# Mutating a minibinder against a lactococcin 972 family bacteriocin

The target was a lactococcin 972 family bacteriocin from Streptomyces.

Target sequence: MKRTAALVTATAVLTLGTGLTTPAFASTAAITTVRYGSTEAQLDNNPGNGAASWIWVWNPVKPAAVDYEDYNGNVHRLYVDAGHAATTQPPVDIWRIRACQYETNGIGYYFCGNWS

Starting binder sequence: DEEFERTKREFEALAIALYDLFLEAAENGDLEALEKVVKSKGAEISSVELDEEDGYYYLTVENKKGQSLILRRRPRNQ

The two are predicted to dock like this:
Amino acid sequence: MKRTAALVTATAVLTLGTGLTTPAFASTAAITTVRYGSTEAQLDNNPGNGAASWIWVWNPVKPAAVDYEDYNGNVHRLYVDAGHAATTQPPVDIWRIRACQYETNGIGYYFCGNWS
Amino acid sequence: DEEFERTKREFEALAIALYDLFLEAAENGDLEALEKVVKSKGAEISSVELDEEDGYYYLTVENKKGQSLILRRRPRNQ
Repeated sequence: MKRTAALVTATAVLTLGTGLTTPAFASTAAITTVRYGSTEAQLDNNPGNGAASWIWVWNPVKPAAVDYEDYNGNVHRLYVDAGHAATTQPPVDIWRIRACQYETNGIGYYFCGNWS
Repeated sequence: DEEFERTKREFEALAIALYDLFLEAAENGDLEALEKVVKSKGAEISSVELDEEDGYYYLTVENKKGQSLILRRRPRNQ
């Protein structure tokens, strides 16, 4: 099991408008959503709960997973059973994810699509 | 799009070719034959692990485009 944590600090930057039109001040970590097959996965590097990052994966019909990579190059994986969602809150920032789906064609395996 | 589907079919064929070989490699601790087959298909072994929570061996194979195949096998009991 890989357990490497990277100490990466995401810097929130508040910009855009200082007067009449003040958008929500975003140091918005964009939520990254990826899909492959029936798998949907999300990454949020600035979740509102104070964690460094937040990972979510879901598949309504097949077992699935999400791979997520930290800034030190370590790849981590979160599995989920068919019909369920799973989350994890890595203690480090994550810079990309990919969605994986369990497939069966004589044998079972997971296939993962492109990194985000 | 067509390239993605072709790559998926290639990885499916690889999964079939690796299925028994992977278990043998994981049990014996010798990845040499497994690595040769994986490299012959233009991919690399990214990891071989035993997940202590579910008890399965996991093989991850990745191509240069960042697509990957994950196989899992249950350890032999005997």

All structures and binding effects described here were predicted by a model, so experiments might show something different.

## Round 1: A15F + E49V + I70W

This round examined A15F + E49V + I70W in the starting binder, the first parent. Predicted binding was greatly diminished. Binder Ala15 had rested against target Tyr109, while binder Ile70 lay among target Arg77, Tyr110 and Cys112. Aromatic rings may have crowded these sites, but the variant could not be placed reliably on the target.

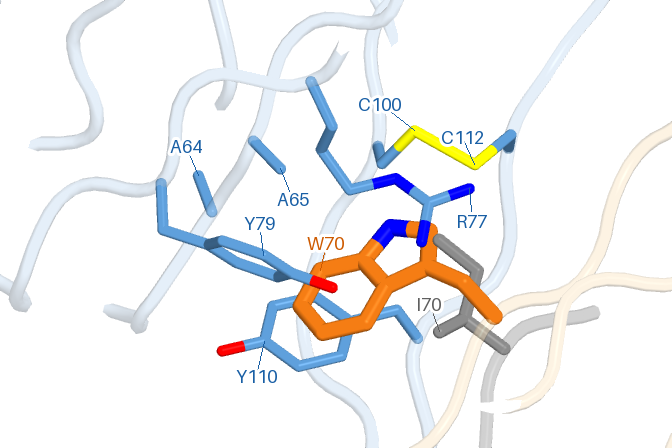
I70W laid onto the parent's pose near target Arg77, Tyr110 and Cys112, with the old side chain gray, the new one orange and target residues blue. Each close-up shows one of several predicted models, with close polar atoms joined by dashes; only those that persist from model to model count as bonds in the text.

## Round 2: L50P + S68L + I70Q

The main point about L50P + S68L + I70Q was that it severely weakened the predicted interaction. Binder Ser68 and Ile70 had paired with a target strand through backbone hydrogen bonds to its Cys112 and Tyr110. No convincing complex remained. Glutamine may have spoiled nonpolar packing, and proline, lacking an amide hydrogen, may have disrupted the binder's first strand.

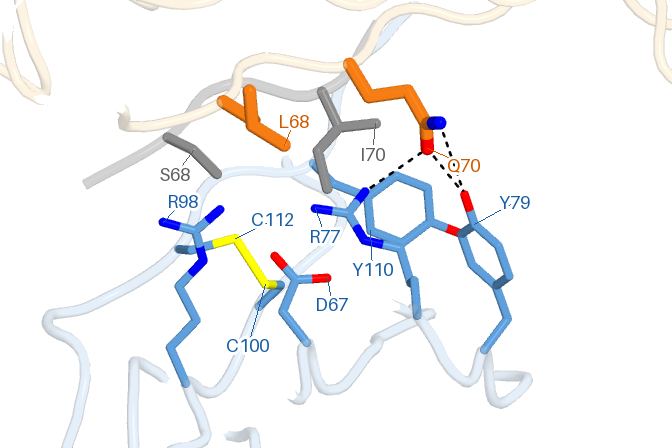
I70Q and S68L beside target Arg77, Arg98, Tyr110 and Cys112.

## Round 3: F11K

Swapping in F11K left a much weaker predicted binder. Phe11, on the binder's first helix, had packed against target Phe111, and with lysine the model found no dependable arrangement. This isolated mutation suggested that a flexible, charged side chain could not replace the contact between aromatic rings.

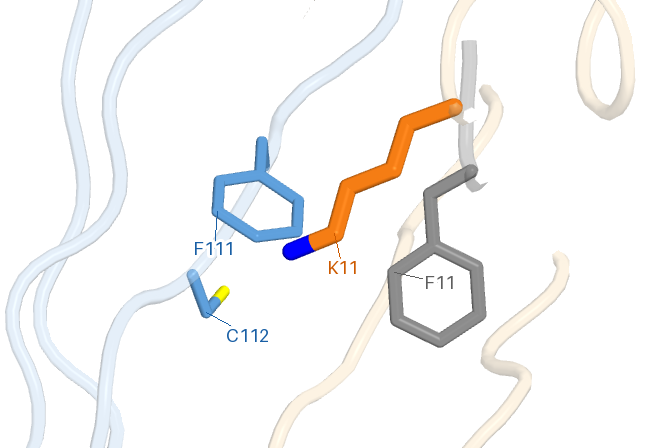
F11K laid onto the parent's pose near target Phe111 and Cys112.

## Round 4: K8H + E12L + S68I

The complex bearing K8H + E12L + S68I was predicted to be far looser than the parent's. Binder Lys8 had formed a salt bridge with target Glu103 and a hydrogen bond to target Tyr36, while binder Glu12 hydrogen-bonded to target Tyr109. Histidine is shorter than lysine and mostly neutral, and leucine's side chain cannot hydrogen-bond. Polar contacts may therefore have suffered, although the variant's placement was uncertain.

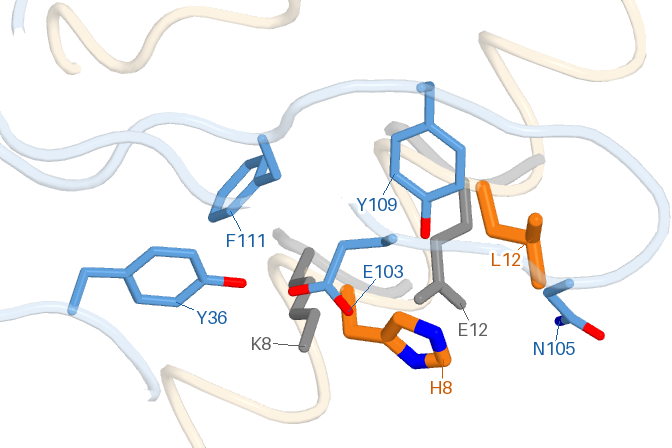
K8H and E12L laid onto the parent's pose near target Tyr36, Glu103 and Tyr109.

## Round 5: I16H + A43M + S46E

Here I16H + A43M + S46E was examined, and it enhanced predicted binding. Binder Ile16 had touched target Ile107; histidine kept that contact, reached target Gly106 and hydrogen-bonded to the backbone of target Asn105. Binder Glu46 gained a salt bridge with target Arg98, while the loop residue Met43 made no lasting contact. The binder also shifted, bringing its Glu49 against target Leu7. The new polar contacts plausibly helped, though no mutation was isolated. This variant became the parent.

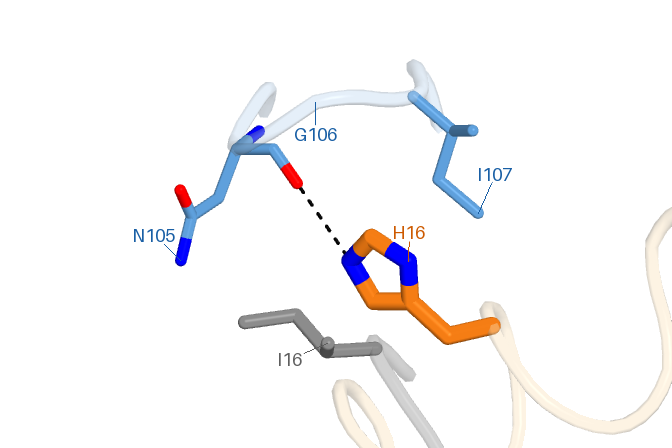
I16H beside target Asn105, Gly106 and Ile107.

## Round 6: F4Y + E12L + K65E

The finding for F4Y + E12L + K65E was that it sharply weakened the modelled interaction. Binder Phe4 had nestled against target Tyr36, Phe111 and Gly113, and binder Glu12 had hydrogen-bonded to target Asn105 and Tyr109. Burying a hydroxyl or removing those bonds could have been costly, but there was no reliable structure to check.

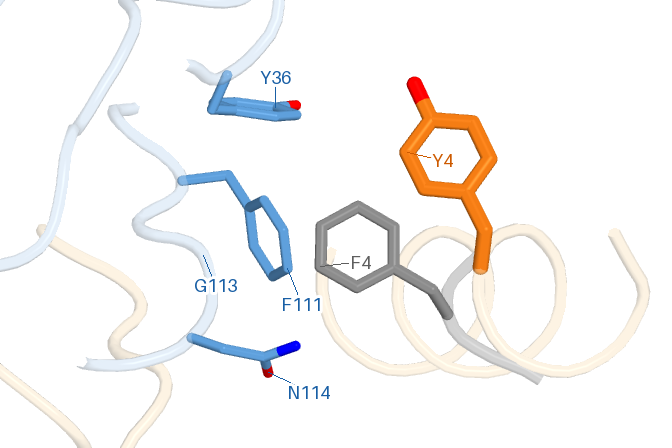
F4Y laid onto the parent's pose near target Tyr36, Phe111 and Gly113.

## Round 7: K8E + L31I + I70F

Introducing K8E + L31I + I70F gave a far weaker predicted binder. Binder Glu8 kept lysine's hydrogen bond to target Tyr36 but put a negative charge near target Glu103. Binder Phe70 extended its packing to target Tyr79 and Cys100, yet the binder moved and its Phe4 left target Phe111. Repulsion and displacement may have outweighed the added packing.

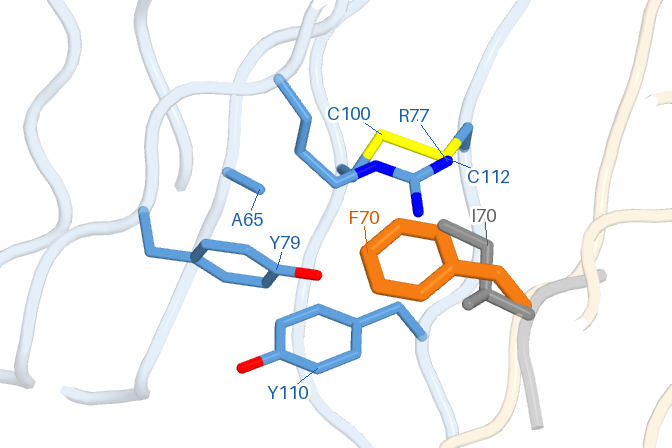
I70F among target Arg77, Tyr79, Cys100, Tyr110 and Cys112.

## Round 8: E12P + E49R + S68T

With E12P + E49R + S68T, the complex was expected to be much looser than with the parent. No clear binding geometry emerged. Proline removed the carboxylate that had bonded to target Asn105 and Tyr109 and may have distorted the binder's helix. The other mutations altered residues that had bonded to the backbone of target Leu7 and Cys112.

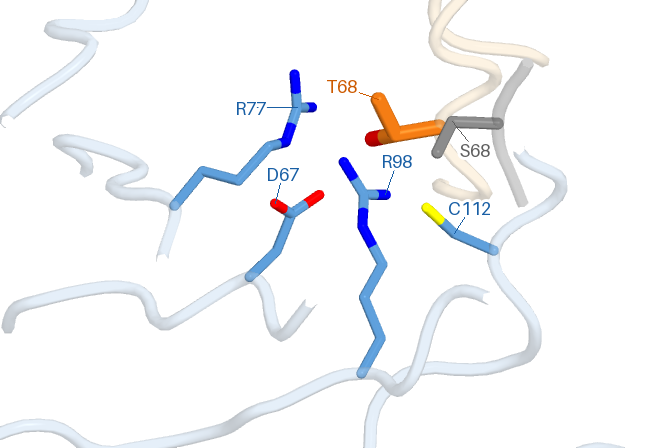
S68T laid onto the parent's pose near target Arg98 and Cys112.

## Round 9: F11S + L69F + L71F

This round tested F11S + L69F + L71F, which greatly diminished computed binding. Serine was probably too small to cover target Phe111 as binder Phe11 had. Binder Leu69 had packed against target Tyr109, which binder Leu71 only grazed. Without a trustworthy complex, the effect of enlarging them remained unclear.

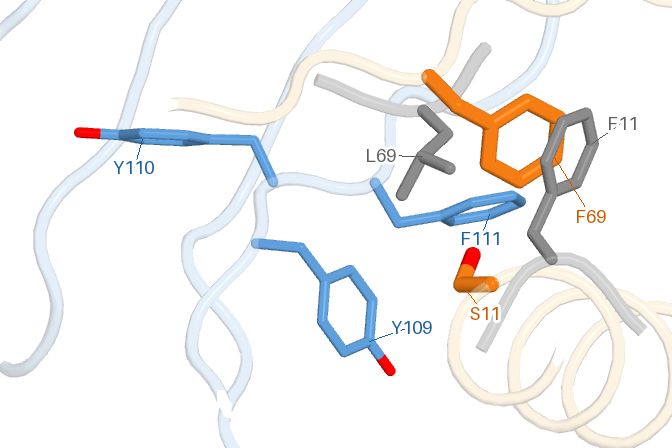
F11S and L69F laid onto the parent's pose near target Tyr109 and Phe111.

## Round 10: K8L + Y19L + R72S

What mattered about K8L + Y19L + R72S was that it greatly weakened the predicted interaction. Binder Lys8 had hydrogen-bonded to target Tyr36, binder Tyr19 had covered target Ile107, and binder Arg72 had brushed target Tyr110. The variant found no settled position, perhaps because it lost both a polar group and an aromatic surface.

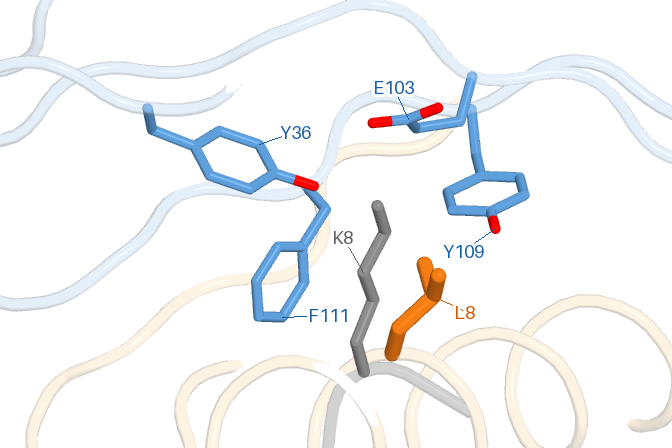
K8L laid onto the parent's pose near target Tyr36, Glu103 and Phe111.

## Round 11: K8F + E49M + E53D

Substituting K8F + E49M + E53D produced a much poorer predicted binder. Binder Phe8 touched target Glu103 and Phe111 but lacked lysine's bond to target Tyr36, and binder Met49 lost contact with target Leu7. The binder shifted, gaining hydrogen bonds to target Arg98 and Asn114 while losing one to target Tyr109. The gains apparently did not compensate.

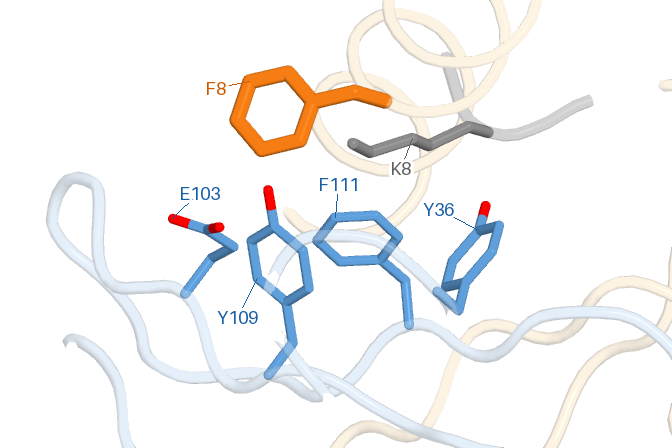
K8F beside target Tyr36, Glu103 and Phe111.

## Round 12: E62D + S68Q + L69V

The complex carrying E62D + S68Q + L69V was modelled as far looser than the parent's. Shorter side chains may have strained the salt bridge from binder Glu62 to target Arg98 and the packing of binder Leu69 against target Tyr109, while glutamine added bulk to the pairing strand. The geometry was too uncertain to tell.

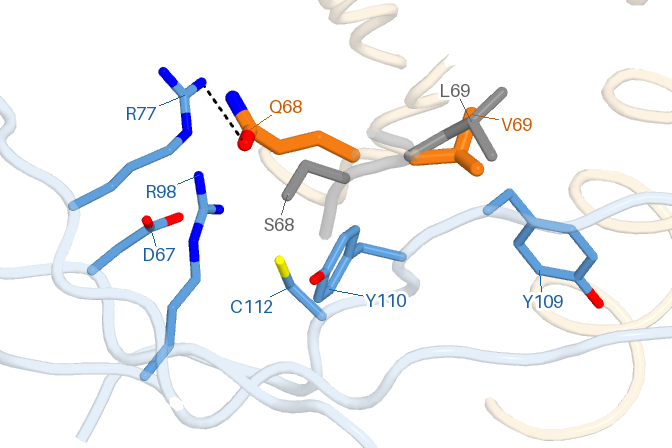
S68Q and L69V near target Arg98, Tyr109 and Cys112.

## Round 13: K8R + L31K + S68M

Here K8R + L31K + S68M was tested, and it diminished predicted binding. Binder Arg8 hydrogen-bonded to target Tyr109 instead of Tyr36. Binder Met68 kept the backbone bond with target Cys112 and leaned on target Arg98, which lost its salt bridge to binder Glu46. That loss, and the separation of binder Glu49 from target Leu7, may have explained the decline.

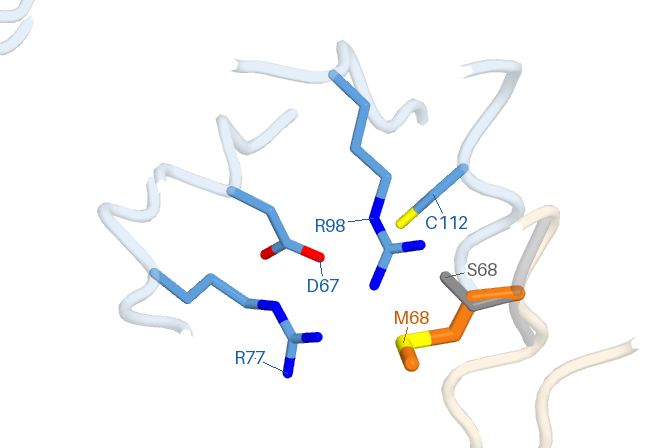
S68M beside target Arg98 and Cys112.

## Round 14: R6E + H16V + E46S

The point to note about R6E + H16V + E46S was that it strengthened the predicted interaction. The contacts did not readily explain why. Binder Val16 gave up histidine's bond to target Asn105 and only grazed target Ile107, binder Ser46 lost the bridge to target Arg98, and binder position 6 still lacked a stable partner. The binder did shift, however: its Ser68 and the backbone of its Lys65 hydrogen-bonded to target Arg98 and Asn114, respectively, while its Lys8 left target Tyr36. This variant became the parent.

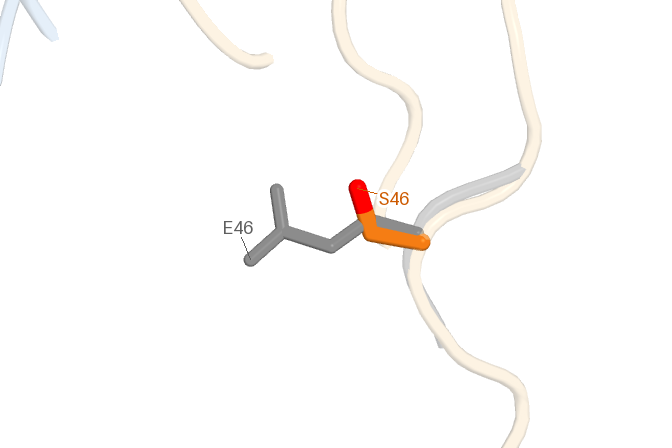
E46S with the old binder laid onto the new pose and no target residue near enough to draw.

## Round 15: E12D + K65R + S68K

Swapping in E12D + K65R + S68K left a far weaker predicted binder, with no well-defined placement. Lysine replaced the binder serine bonded to target Arg98, possibly bringing like charges together. Binder Asp12 also had less reach than the glutamate that had contacted target Asn105 and Tyr109.

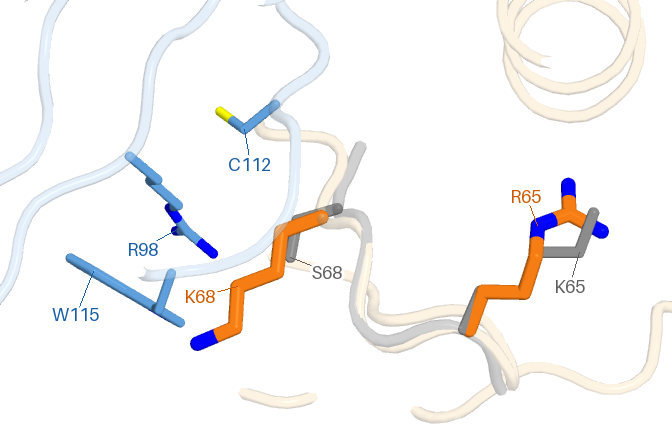
S68K and K65R laid onto the parent's pose near target Arg98, Cys112 and Trp115.

## Round 16: K8R + E12Q + I70V

The complex with K8R + E12Q + I70V was predicted to be much looser than the parent's. Although conservative, these mutations altered the binder's partners for target Glu103, Tyr109 and Arg77 at once. Small mismatches may have accumulated, but the model offered no firm structure.

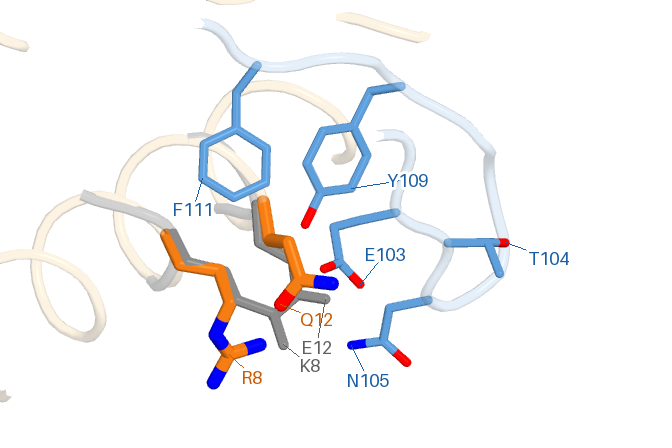
K8R and E12Q laid onto the parent's pose near target Glu103, Asn105 and Tyr109.

## Round 17: Q67R

This round examined Q67R, which enhanced predicted binding. At this position in the binder's third strand, glutamine and arginine both lay against target Gly113, and no new salt bridge appeared. Binder Thr7 gained packing against target Phe111, so the benefit may have been indirect. The mutation was carried forward into the parent.

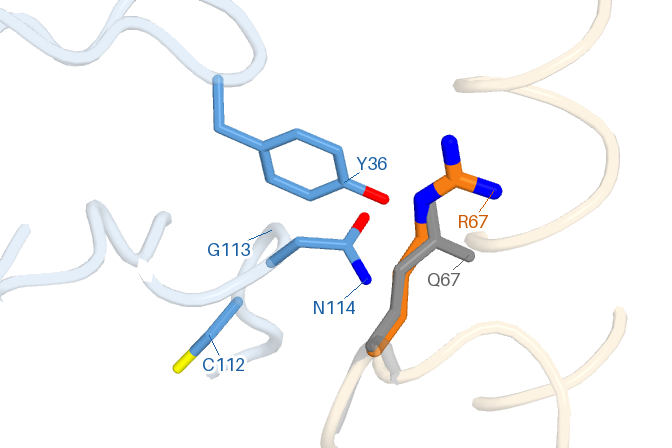
Q67R near target Tyr36, Gly113 and Asn114.

## Round 18: E6R + V16H + S46E

The finding for E6R + V16H + S46E was that it severely weakened the computed interaction. Binder Val16 had packed against target Ile107, and no credible complex showed what replaced that contact. The variant was simply the round 5 design plus Q67R, suggesting that the value of these residues depended on the surrounding sequence.

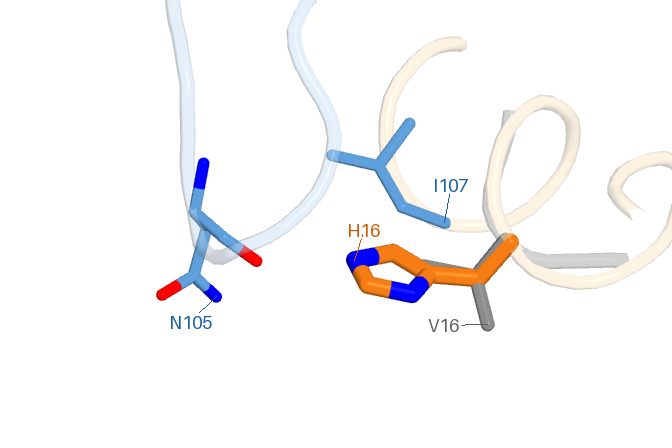
V16H laid onto the parent's pose near target Asn105 and Ile107.

## Round 19: E12D + V16I + R67Q

Introducing E12D + V16I + R67Q gave a much weaker predicted binder. Binder Asp12 bonded to target Tyr109 rather than Asn105, binder Ile16 met target Asn105 rather than Ile107, and binder Gln67 met target Tyr36 rather than Gly113. The salt bridge from binder Lys8 to target Glu103 disappeared, as did some packing against target Phe111 and Arg77. These losses probably contributed.

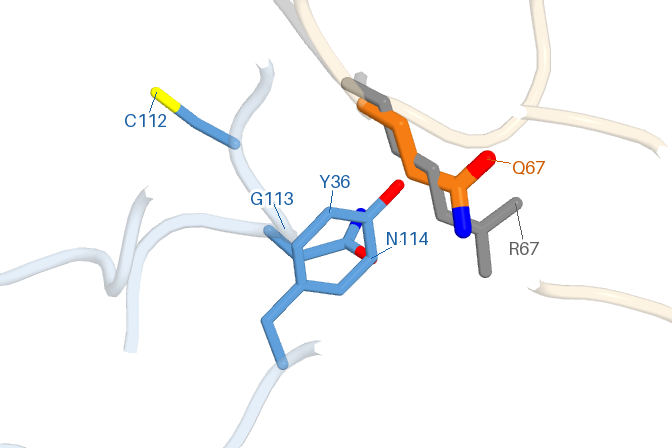
R67Q near target Tyr36, Gly113 and Asn114.

## What the predictions favored

The round 17 design was best overall and was predicted to bind far better than the starting binder, from which it differed by R6E + I16V + A43M + Q67R.

Final binder sequence: DEEFEETKREFEALAVALYDLFLEAAENGDLEALEKVVKSKGMEISSVELDEEDGYYYLTVENKKGRSLILRRRPRNQ

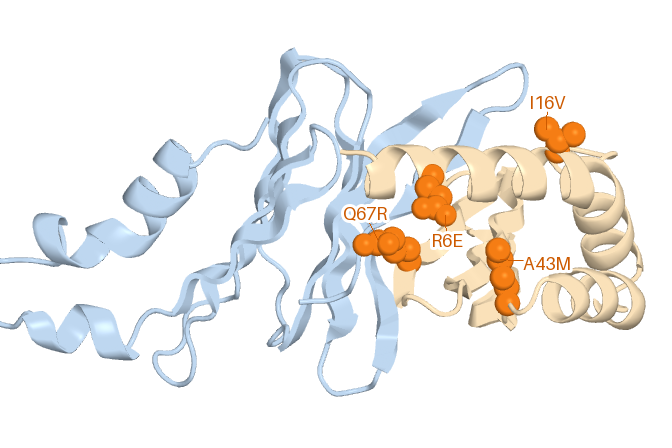
The final complex, with the target pale blue, the binder pale orange and side chains that differ from the start as orange spheres.

The predictions favored a binder helix covering target Phe111, Tyr109 and Ile107 with aromatic residues at positions 4, 11 and 19 and compact ones at 7, 15 and 16. On that helix, Lys8 supplied a positive charge for target Glu103, and Glu12 a hydrogen bond to target Asn105.

They also favored a binder strand paired with the backbone of target Tyr110 and Cys112, carrying arginine at 67, a small polar serine at 68, and aliphatic leucine and isoleucine at 69 and 70. Hydrogen bonds from binder Tyr58 and the backbone of binder Lys65 to target Tyr79 and Asn114 completed the interface.

Only the preferences for binder Phe11 over lysine and Arg67 over glutamine rested on single mutations. More tentatively, the combined mutations argued against replacing binder Lys8, Glu12, Leu69 or Ile70, even conservatively, against enlarging Ser68, and against putting proline in the binder's helix or strands.